The nanobody covered a surface made mostly of loops on a bacterial DUF2237 domain-containing protein, where aromatic side chains lay among basic ones and stretches of exposed backbone. Every structure and binding outcome described here was computed rather than measured.

Target sequence: MIKNILGTELLACSYDPMTGAFRDGFCKYSDLDPGLHIVAAKVTEGFLEWNKARGNDLVSPKPQWSFPGLKPGDWWCICMGVWLKSKEAGHPLHLRLESCNEKMLEYVSLETLKAWEYKE

Starting nanobody, the first working design: QVQLVESGGGLVQAGGSLRLSCAVSGRTLSSLALGWFRQAPGKEREFVAGIIWSDGTTYVADSAKGRFTISRDNAKNSVYLQMDSLKPEDTALYYCAAALNPLAFLEDPELTVIYWGQGTQVTVSS

Predicted complex (target, then binder):
């Protein structure tokens, strides 16, 4: 059983858009994913603009790769390092805790992660 | 562990052609995306072309579209970059790369690429 940060079964982050390092909807950990796409986060307009300005365009569709582009409000498995950088830059993202991989606890305390839970 | 070894670089006149090869050894390729990046002196590494090993779907960056073609050879566990109509601005160190999915090449490749080759130099003279 793959666990989330709460110690329960890891739930899907999103099937639409289809997310995860394996594009199966889950923020799974793998040693083949050095980016650590383990953070189930709700993207905002501010985050998407900030991320695009730093060279990481998640907005533009790439249909040849089956990527529709993200819109504000979408859930996405974000890189661990990107989530931390965006928080420091003033563009923090709220979390779907049951979909956040337990591996995150190696980087951030549970107390901090719970403080960023998305509510409604 | 996967190893990526590039070859086929060299000196070529503008308008000429080169074919780069990336020999892949180690884990099963069927779950990976393979691609080419390049880095000119004083510039950041930029994406050139990528291919999904399992189905052969390709993407070529706008700067190379119509001139460069990426392909694979299952029997030789190799990926190729055919470069035609070369220009001096194509001069760079060319790297083979592997990632879990192709979006990794366009997201933040310094964080998301699993394996990099050591590179092969392409120099295009005028």
């Amino acid at each position: 059983m793959i666990k989330n940060i709460l110690g329960t079964e890891l739930l899907a982050c999103s099937y639409d858009p289809m997310t995860g390092a394996f594009r199966d909807g889950f923020c799974k950990y793998s040693d083949l994913d050095p980016g650590l796409h383990i953070v189930a986060a709700k993207v905002t307009e501010g985050f998407l603009e900030w991320n695009k300005a730093r060279g990481n365009d998640l907005v533009s569709p790439k249909p040849q790769w089956s990527f529709p582009g993200l819109k504000p409000g979408d859930w996405w498995c974000i890189c661990m390092g990107v989530w931390l950088k965006s928080k420091e830059a003033g563009h923090p993202l709220h979390l779907r805790l049951e979909s956040c991989n337990e591996k995150m606890l190696e980087y951030v305390s549970l107390e901090t992660l719970k403080a960023w839970e998305y509510k409604e | 562990q996967v190893q990526l070894v590039e070859s086929g670089g060299g000196l070529v006149q503008a308008g000429g052609s080169l074919r780069l090869s990336c020999a892949v050894s180690g884990r099963t390729l069927s779950s990976l995306a393979l691609g080419w990046f390049r880095q000119a002196p004083g510039k950041e590494r930029e994406f050139v072309a990528g291919i999904i090993w399992s189905d052969g779907t390709t993407y070529v960056a706008d700067s190379a579209k119509g001139r460069f073609t990426i392909s694979r050879d299952n029997a030789k566990n190799s990926v190729y970059l055919q470069m035609d109509s070369l220009k001096p601005e194509d001069t760079a160190l060319y790297y083979c790369a592997a990632a879990l999915n192709p979006l990794a090449f366009l997201e933040d490749p310094e964080l998301t690429v699993i394996y990099w080759g050591q590179g092969t130099q392409v120099t295009v003279s005028s």

Residues are numbered sequentially along each chain, not by an antibody scheme. The binder's CDR2 loop lay against the target's Gln64 and Trp65, while CDR3 covered the rest of the site. Each mutant was made from the working design and compared with it.

The first mutant changed the binder's tyrosine 59 to lysine, removing a ring that rested on the target's Gln64 and Trp65. Predicted binding was far weaker. The model could not place the binder reliably, perhaps because a flexible, charged chain was a poor substitute for a flat ring beside tryptophan.

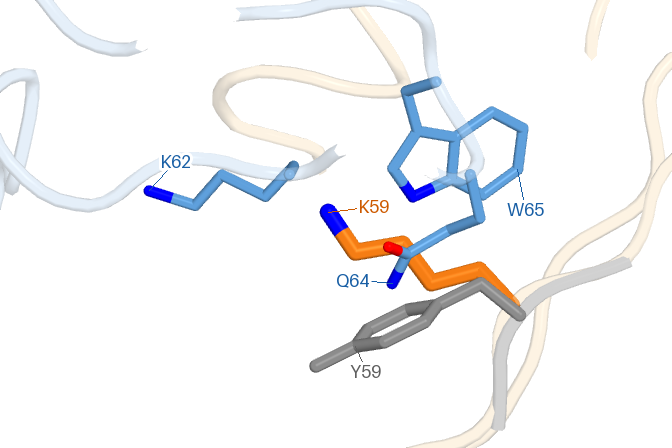
Tyrosine 59 to lysine, overlaid on the earlier pose near Lys62, Gln64 and Trp65, with the old side chain gray, the new one orange and target residues blue. Only one of the repeated predictions is pictured each time, with dashes for its possible hydrogen bonds; the text follows the consensus of the predictions, so the two can differ.

Leucine 103, which nestled against the target's Arg23, Phe67 and Trp76, was changed to serine. This was predicted to be very damaging. No dependable binding arrangement emerged, and small, polar serine probably left that aromatic patch unfilled.

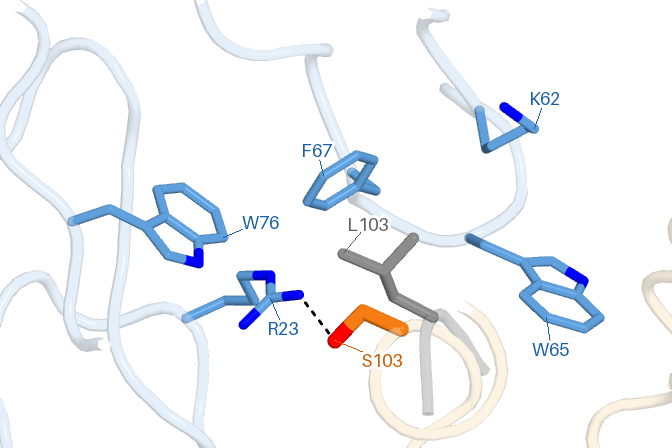
Leucine 103 to serine, with the target's Arg23, Phe67 and Trp76.

In CDR2, isoleucine 52 leaned on the target's Trp65 and was changed to threonine. The substitution was expected to help, and the mutant became the working design. Thr52 only grazed Trp65, and the binder's Leu100 lost contact with Ala21. These changes did not explain the gain, though a smaller, more polar residue may have suited the tryptophan's edge.

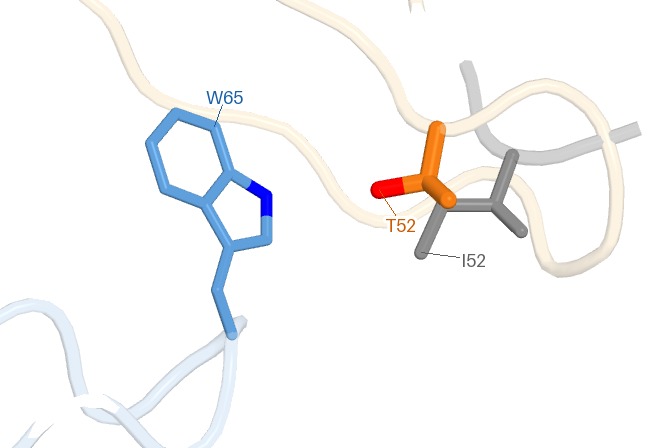
Isoleucine 52 to threonine, beside the target's Trp65.

The next mutant combined proline 102 to arginine with leucine 103 to aspartate. Both original residues touched the target's Trp65, and the leucine also met Arg23, Phe67 and Trp76. By the model, the mutant was much less likely to bind. Its placement was uncertain; charges presumably suited this aromatic surface poorly, though neither substitution could be blamed alone.

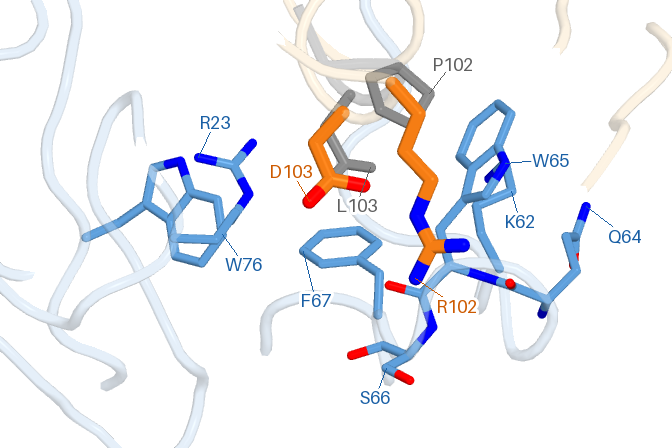
Proline 102 to arginine and leucine 103 to aspartate, overlaid on the earlier pose near Arg23, Trp65, Phe67 and Trp76.

Leucine 111 made a backbone-to-backbone hydrogen bond with the target's Gly35 and laid its side chain on Gly81. Changing it to valine was expected to hurt badly. The hydrogen bond survived, but Val111 sat against Gly35 instead, suggesting that it was too short to reach the helix carrying Gly81.

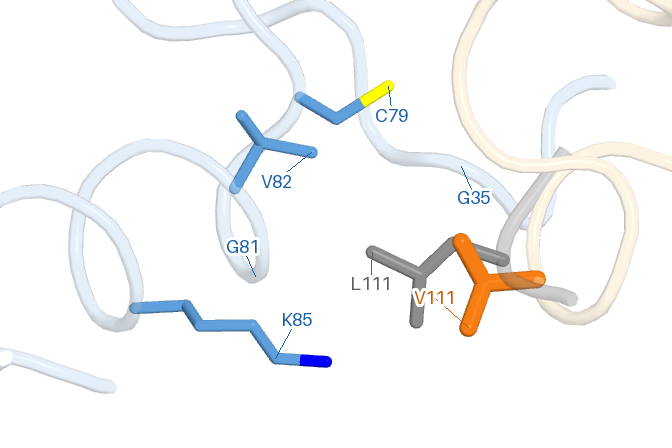
Leucine 111 to valine, with the target's Gly35 and Gly81.

Threonine 112, in light contact with the target's Pro34, Gly35, His37 and Cys79, was changed to serine. Predicted binding weakened sharply. Ser112 kept the same neighbors, while other contacts shifted and the binder's Asp108 lost a salt bridge to Lys85. Local contacts offered no explanation, but threonine's methyl group may have steadied the loop.

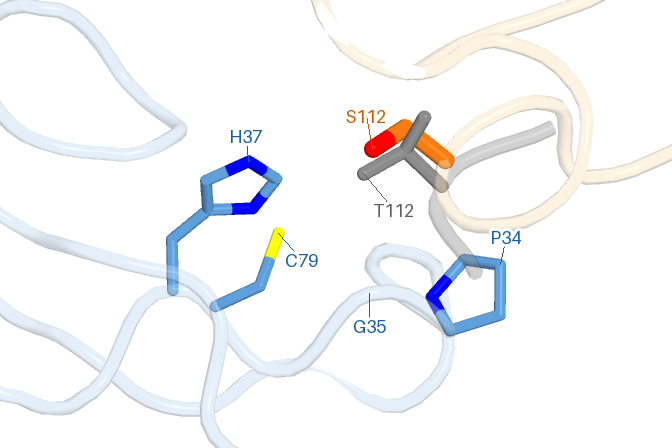
Threonine 112 to serine, among the target's Pro34, Gly35, His37 and Cys79.

Threonine 52 to tryptophan was paired with threonine 58 to isoleucine. Thr52 had brushed the target's Trp65, and the backbone of Thr58 had hydrogen-bonded to Gln64. The pair was predicted to be damaging. Both contacts persisted, so the added bulk bought no closer fit against Trp65, and the cause of the decline was unclear.

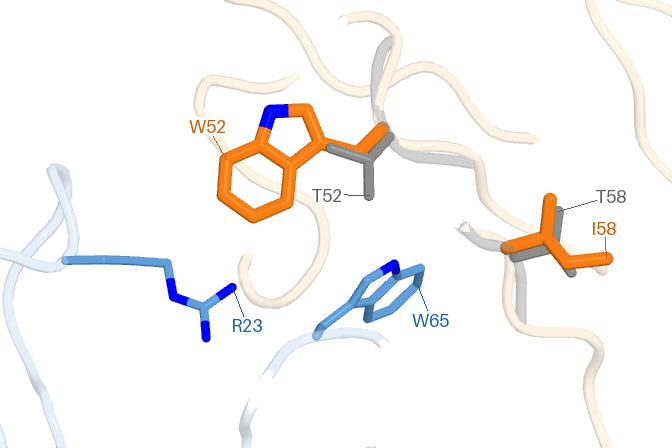
Threonine 52 to tryptophan and threonine 58 to isoleucine, with the target's Arg23 and Trp65.

Asparagine 101, which hydrogen-bonded to the target's Arg23 and the backbone of Ala21, was changed to lysine. The model rated this mutant far less likely to bind and gave it no trustworthy position. Asparagine's short amide can both donate and accept hydrogen bonds, whereas lysine only donates and probably brought an unwelcome positive charge toward Arg23.

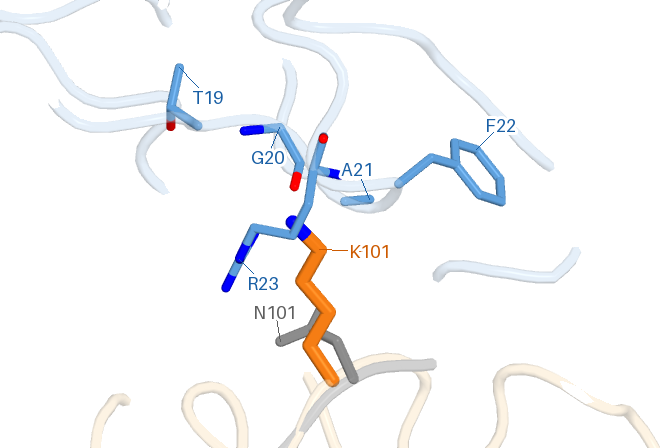
Asparagine 101 to lysine, overlaid on the earlier pose near Ala21, Phe22 and Arg23.

Another mutant joined tyrosine 59 to phenylalanine with leucine 111 to methionine. The tyrosine had touched the target's Lys62, Gln64 and Trp65, and the leucine Gly35 and Gly81. Predicted binding was weaker. Phe59 retained only Trp65, hinting that the hydroxyl had extended the ring's reach. Met111 kept the leucine's contacts and added Lys85, while the binder's Asp108 left Val82. Either substitution could have been responsible.

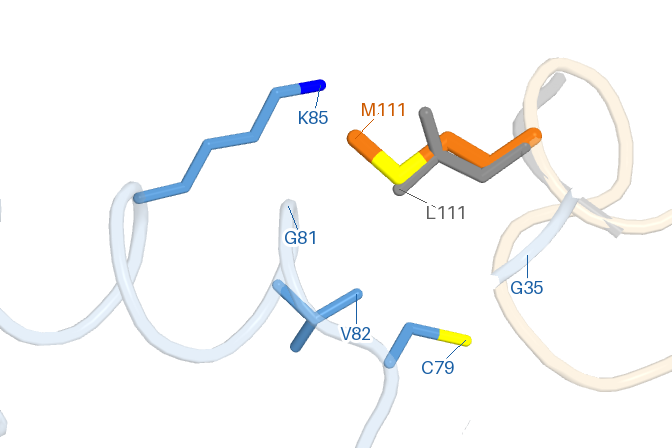
Leucine 111 to methionine, with the target's Gly35, Gly81, Val82 and Lys85.

Asparagine 101 to glutamine was tested alongside glutamate 107 to valine. The asparagine had bonded to the target's Ala21 and Arg23; the glutamate had formed a salt bridge with Arg23 and hydrogen bonds with His37, Trp76 and, through its backbone, Asn56. The combination was expected to hurt greatly. The model settled on no clear arrangement. Valine could not supply the carboxylate's bonds, and glutamine may have been too long for its site.

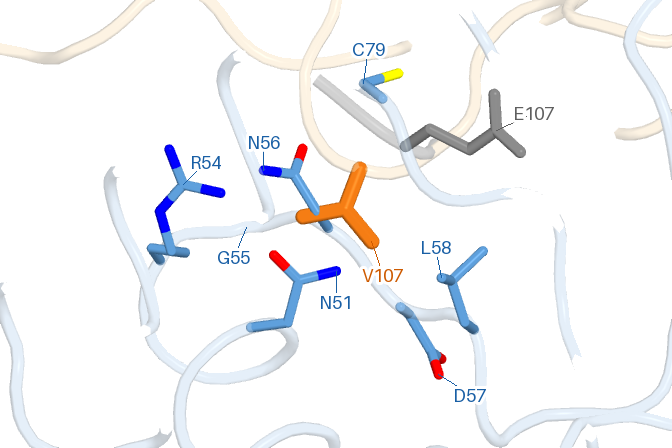
Glutamate 107 to valine, overlaid on the earlier pose near Asn56, Leu58 and Cys79.

Leucine 106, which lay along the target's Lys62, was changed to phenylalanine. This was predicted to be advantageous and joined Thr52 in the working design. Phe106 kept Lys62 and also reached Trp65, although the binder's Glu107 lost its backbone bond to Asn56. The broader ring probably covered this stretch of loop more fully.

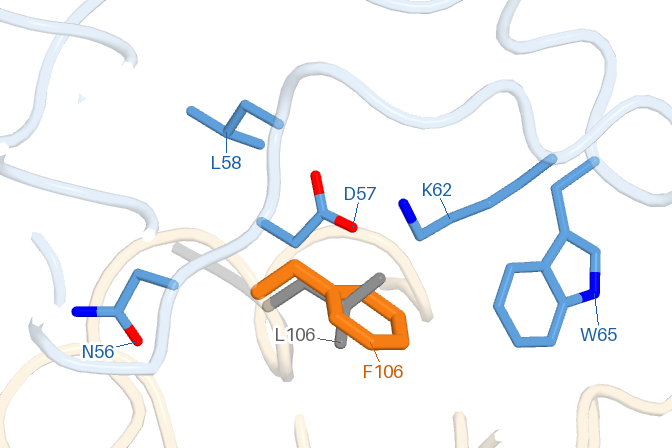
Leucine 106 to phenylalanine, with the target's Asn56, Lys62 and Trp65.

Glutamate 107 to aspartate came next, together with leucine 111 to phenylalanine. The glutamate had bonded to the target's His37 and Trp76 and touched Leu58, while the leucine had met Gly35 and Gly81. Predicted binding was much weaker. Asp107 held only His37, and Phe111 kept the Gly35 bond but traded Gly81 for Lys85, which lost its salt bridge to the binder's Asp108. A shortened acid, an oversized ring or both may have spoiled the fit.

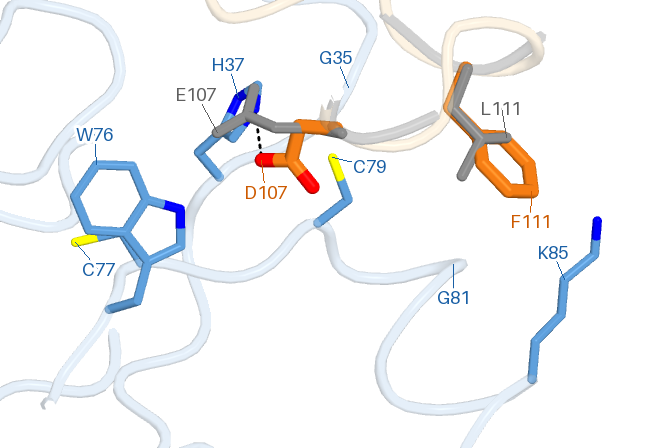
Glutamate 107 to aspartate and leucine 111 to phenylalanine, with the target's Gly35, His37, Trp76, Gly81 and Lys85.

A further mutant carried phenylalanine 106 to serine and glutamate 107 to arginine. The ring had covered the target's Lys62 and Trp65, and the acid had engaged His37, Trp76 and Leu58. The model judged binding far less likely. It found no convincing placement, plausibly because the pair both removed nonpolar surface and reversed a charge near Arg23.

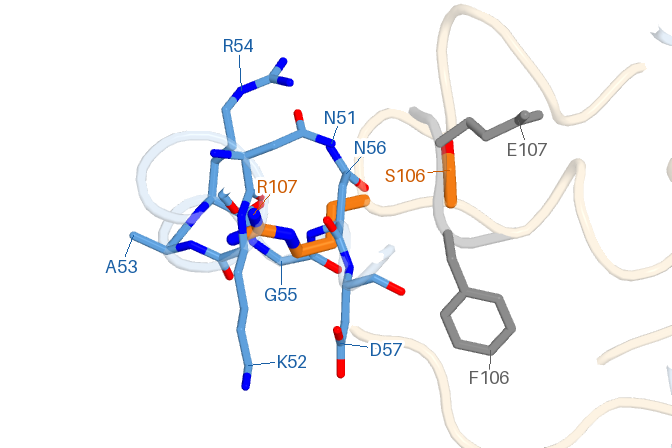
Phenylalanine 106 to serine and glutamate 107 to arginine, overlaid on the earlier pose near Asn51, Arg54 and Asn56.

Threonine 112 to serine was tried again, now with Phe106 present and the threonine still skimming the target's Pro34, Gly35, His37 and Cys79. It was expected to hurt, though less than before. Serine had the same neighbors, and the binder even gained contacts with Asn56 and Leu32, so the interface again left the loss unexplained.

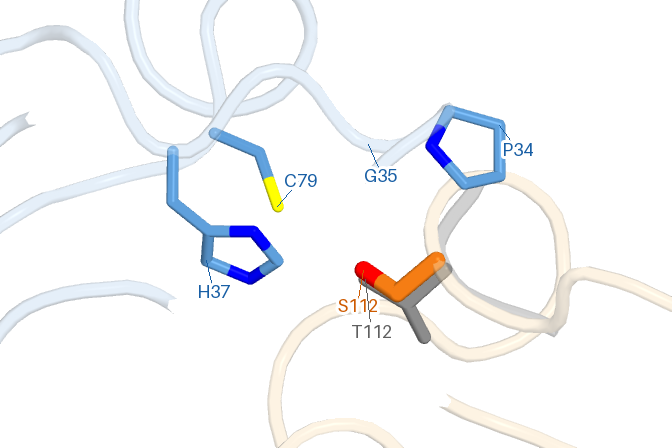
Threonine 112 to serine, near the target's Pro34, Gly35, His37 and Cys79.

Threonine 57 to serine was combined with aspartate 108 to glycine. The threonine had hydrogen-bonded to the target's Trp65, and the aspartate had touched Val82 and formed salt bridges with Arg54 and Lys85. Predicted binding was stronger, and both substitutions entered the working design. Ser57 kept the Trp65 bond and added Gln64, while Gly108 merely brushed Asn56. The binder's Phe106 shifted from Trp65 to Asn56, Glu107 regained its salt bridge to Arg23, and Glu110 paired with Arg54 and Lys85. Glycine's flexibility may have let the loop settle, but neither substitution was tested alone.

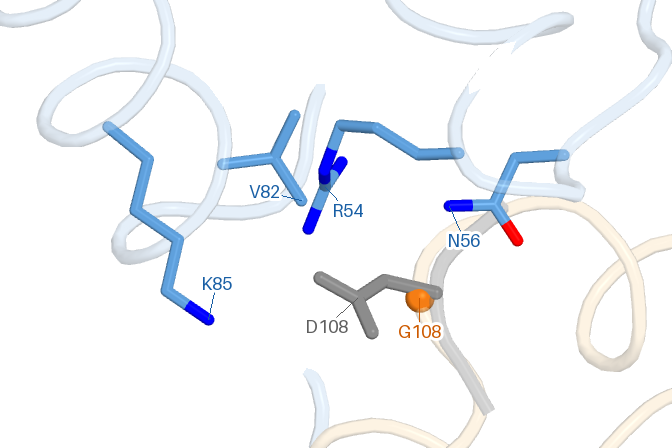
Aspartate 108 to glycine, with the target's Arg54, Asn56, Val82 and Lys85.

That mutant, carrying Thr52, Ser57, Phe106 and Gly108, was the best design overall. Its interface was modelled with confidence, and its predicted binding was far stronger than the starting nanobody's.

Final sequence: QVQLVESGGGLVQAGGSLRLSCAVSGRTLSSLALGWFRQAPGKEREFVAGITWSDGSTYVADSAKGRFTISRDNAKNSVYLQMDSLKPEDTALYYCAAALNPLAFFEGPELTVIYWGQGTQVTVSS

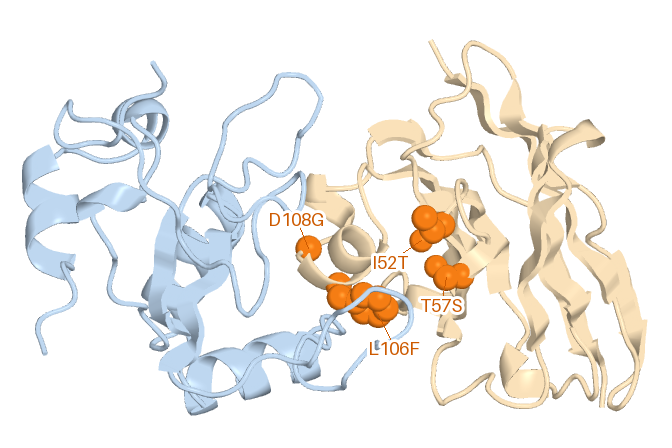
The final complex, with the target pale blue, the binder pale orange and side chains that differ from the start as orange spheres.

The predictions favored a binder that met the target's aromatic patch around Trp65, Phe67 and Trp76 with Tyr59, Pro102 and Leu103, and covered Lys62 with a ring at 106. Small hydroxyl-bearing residues at binder positions 52 and 57 suited Trp65, and both hydrogen-bonded to it in the final model. The target's Arg23 was best served by a short amide at 101 and a full-length glutamate at 107, which also reached His37 and Trp76. Leucine at 111, with its backbone bonded to Gly35, and threonine at 112 were preferred to every alternative tried. An acid at 108 appeared dispensable with Glu110 facing the target's Arg54 and Lys85. The predictions argued against charged or small polar replacements on the aromatic patch, positive charge near Arg23, and trimming the side chains at 111 and 112.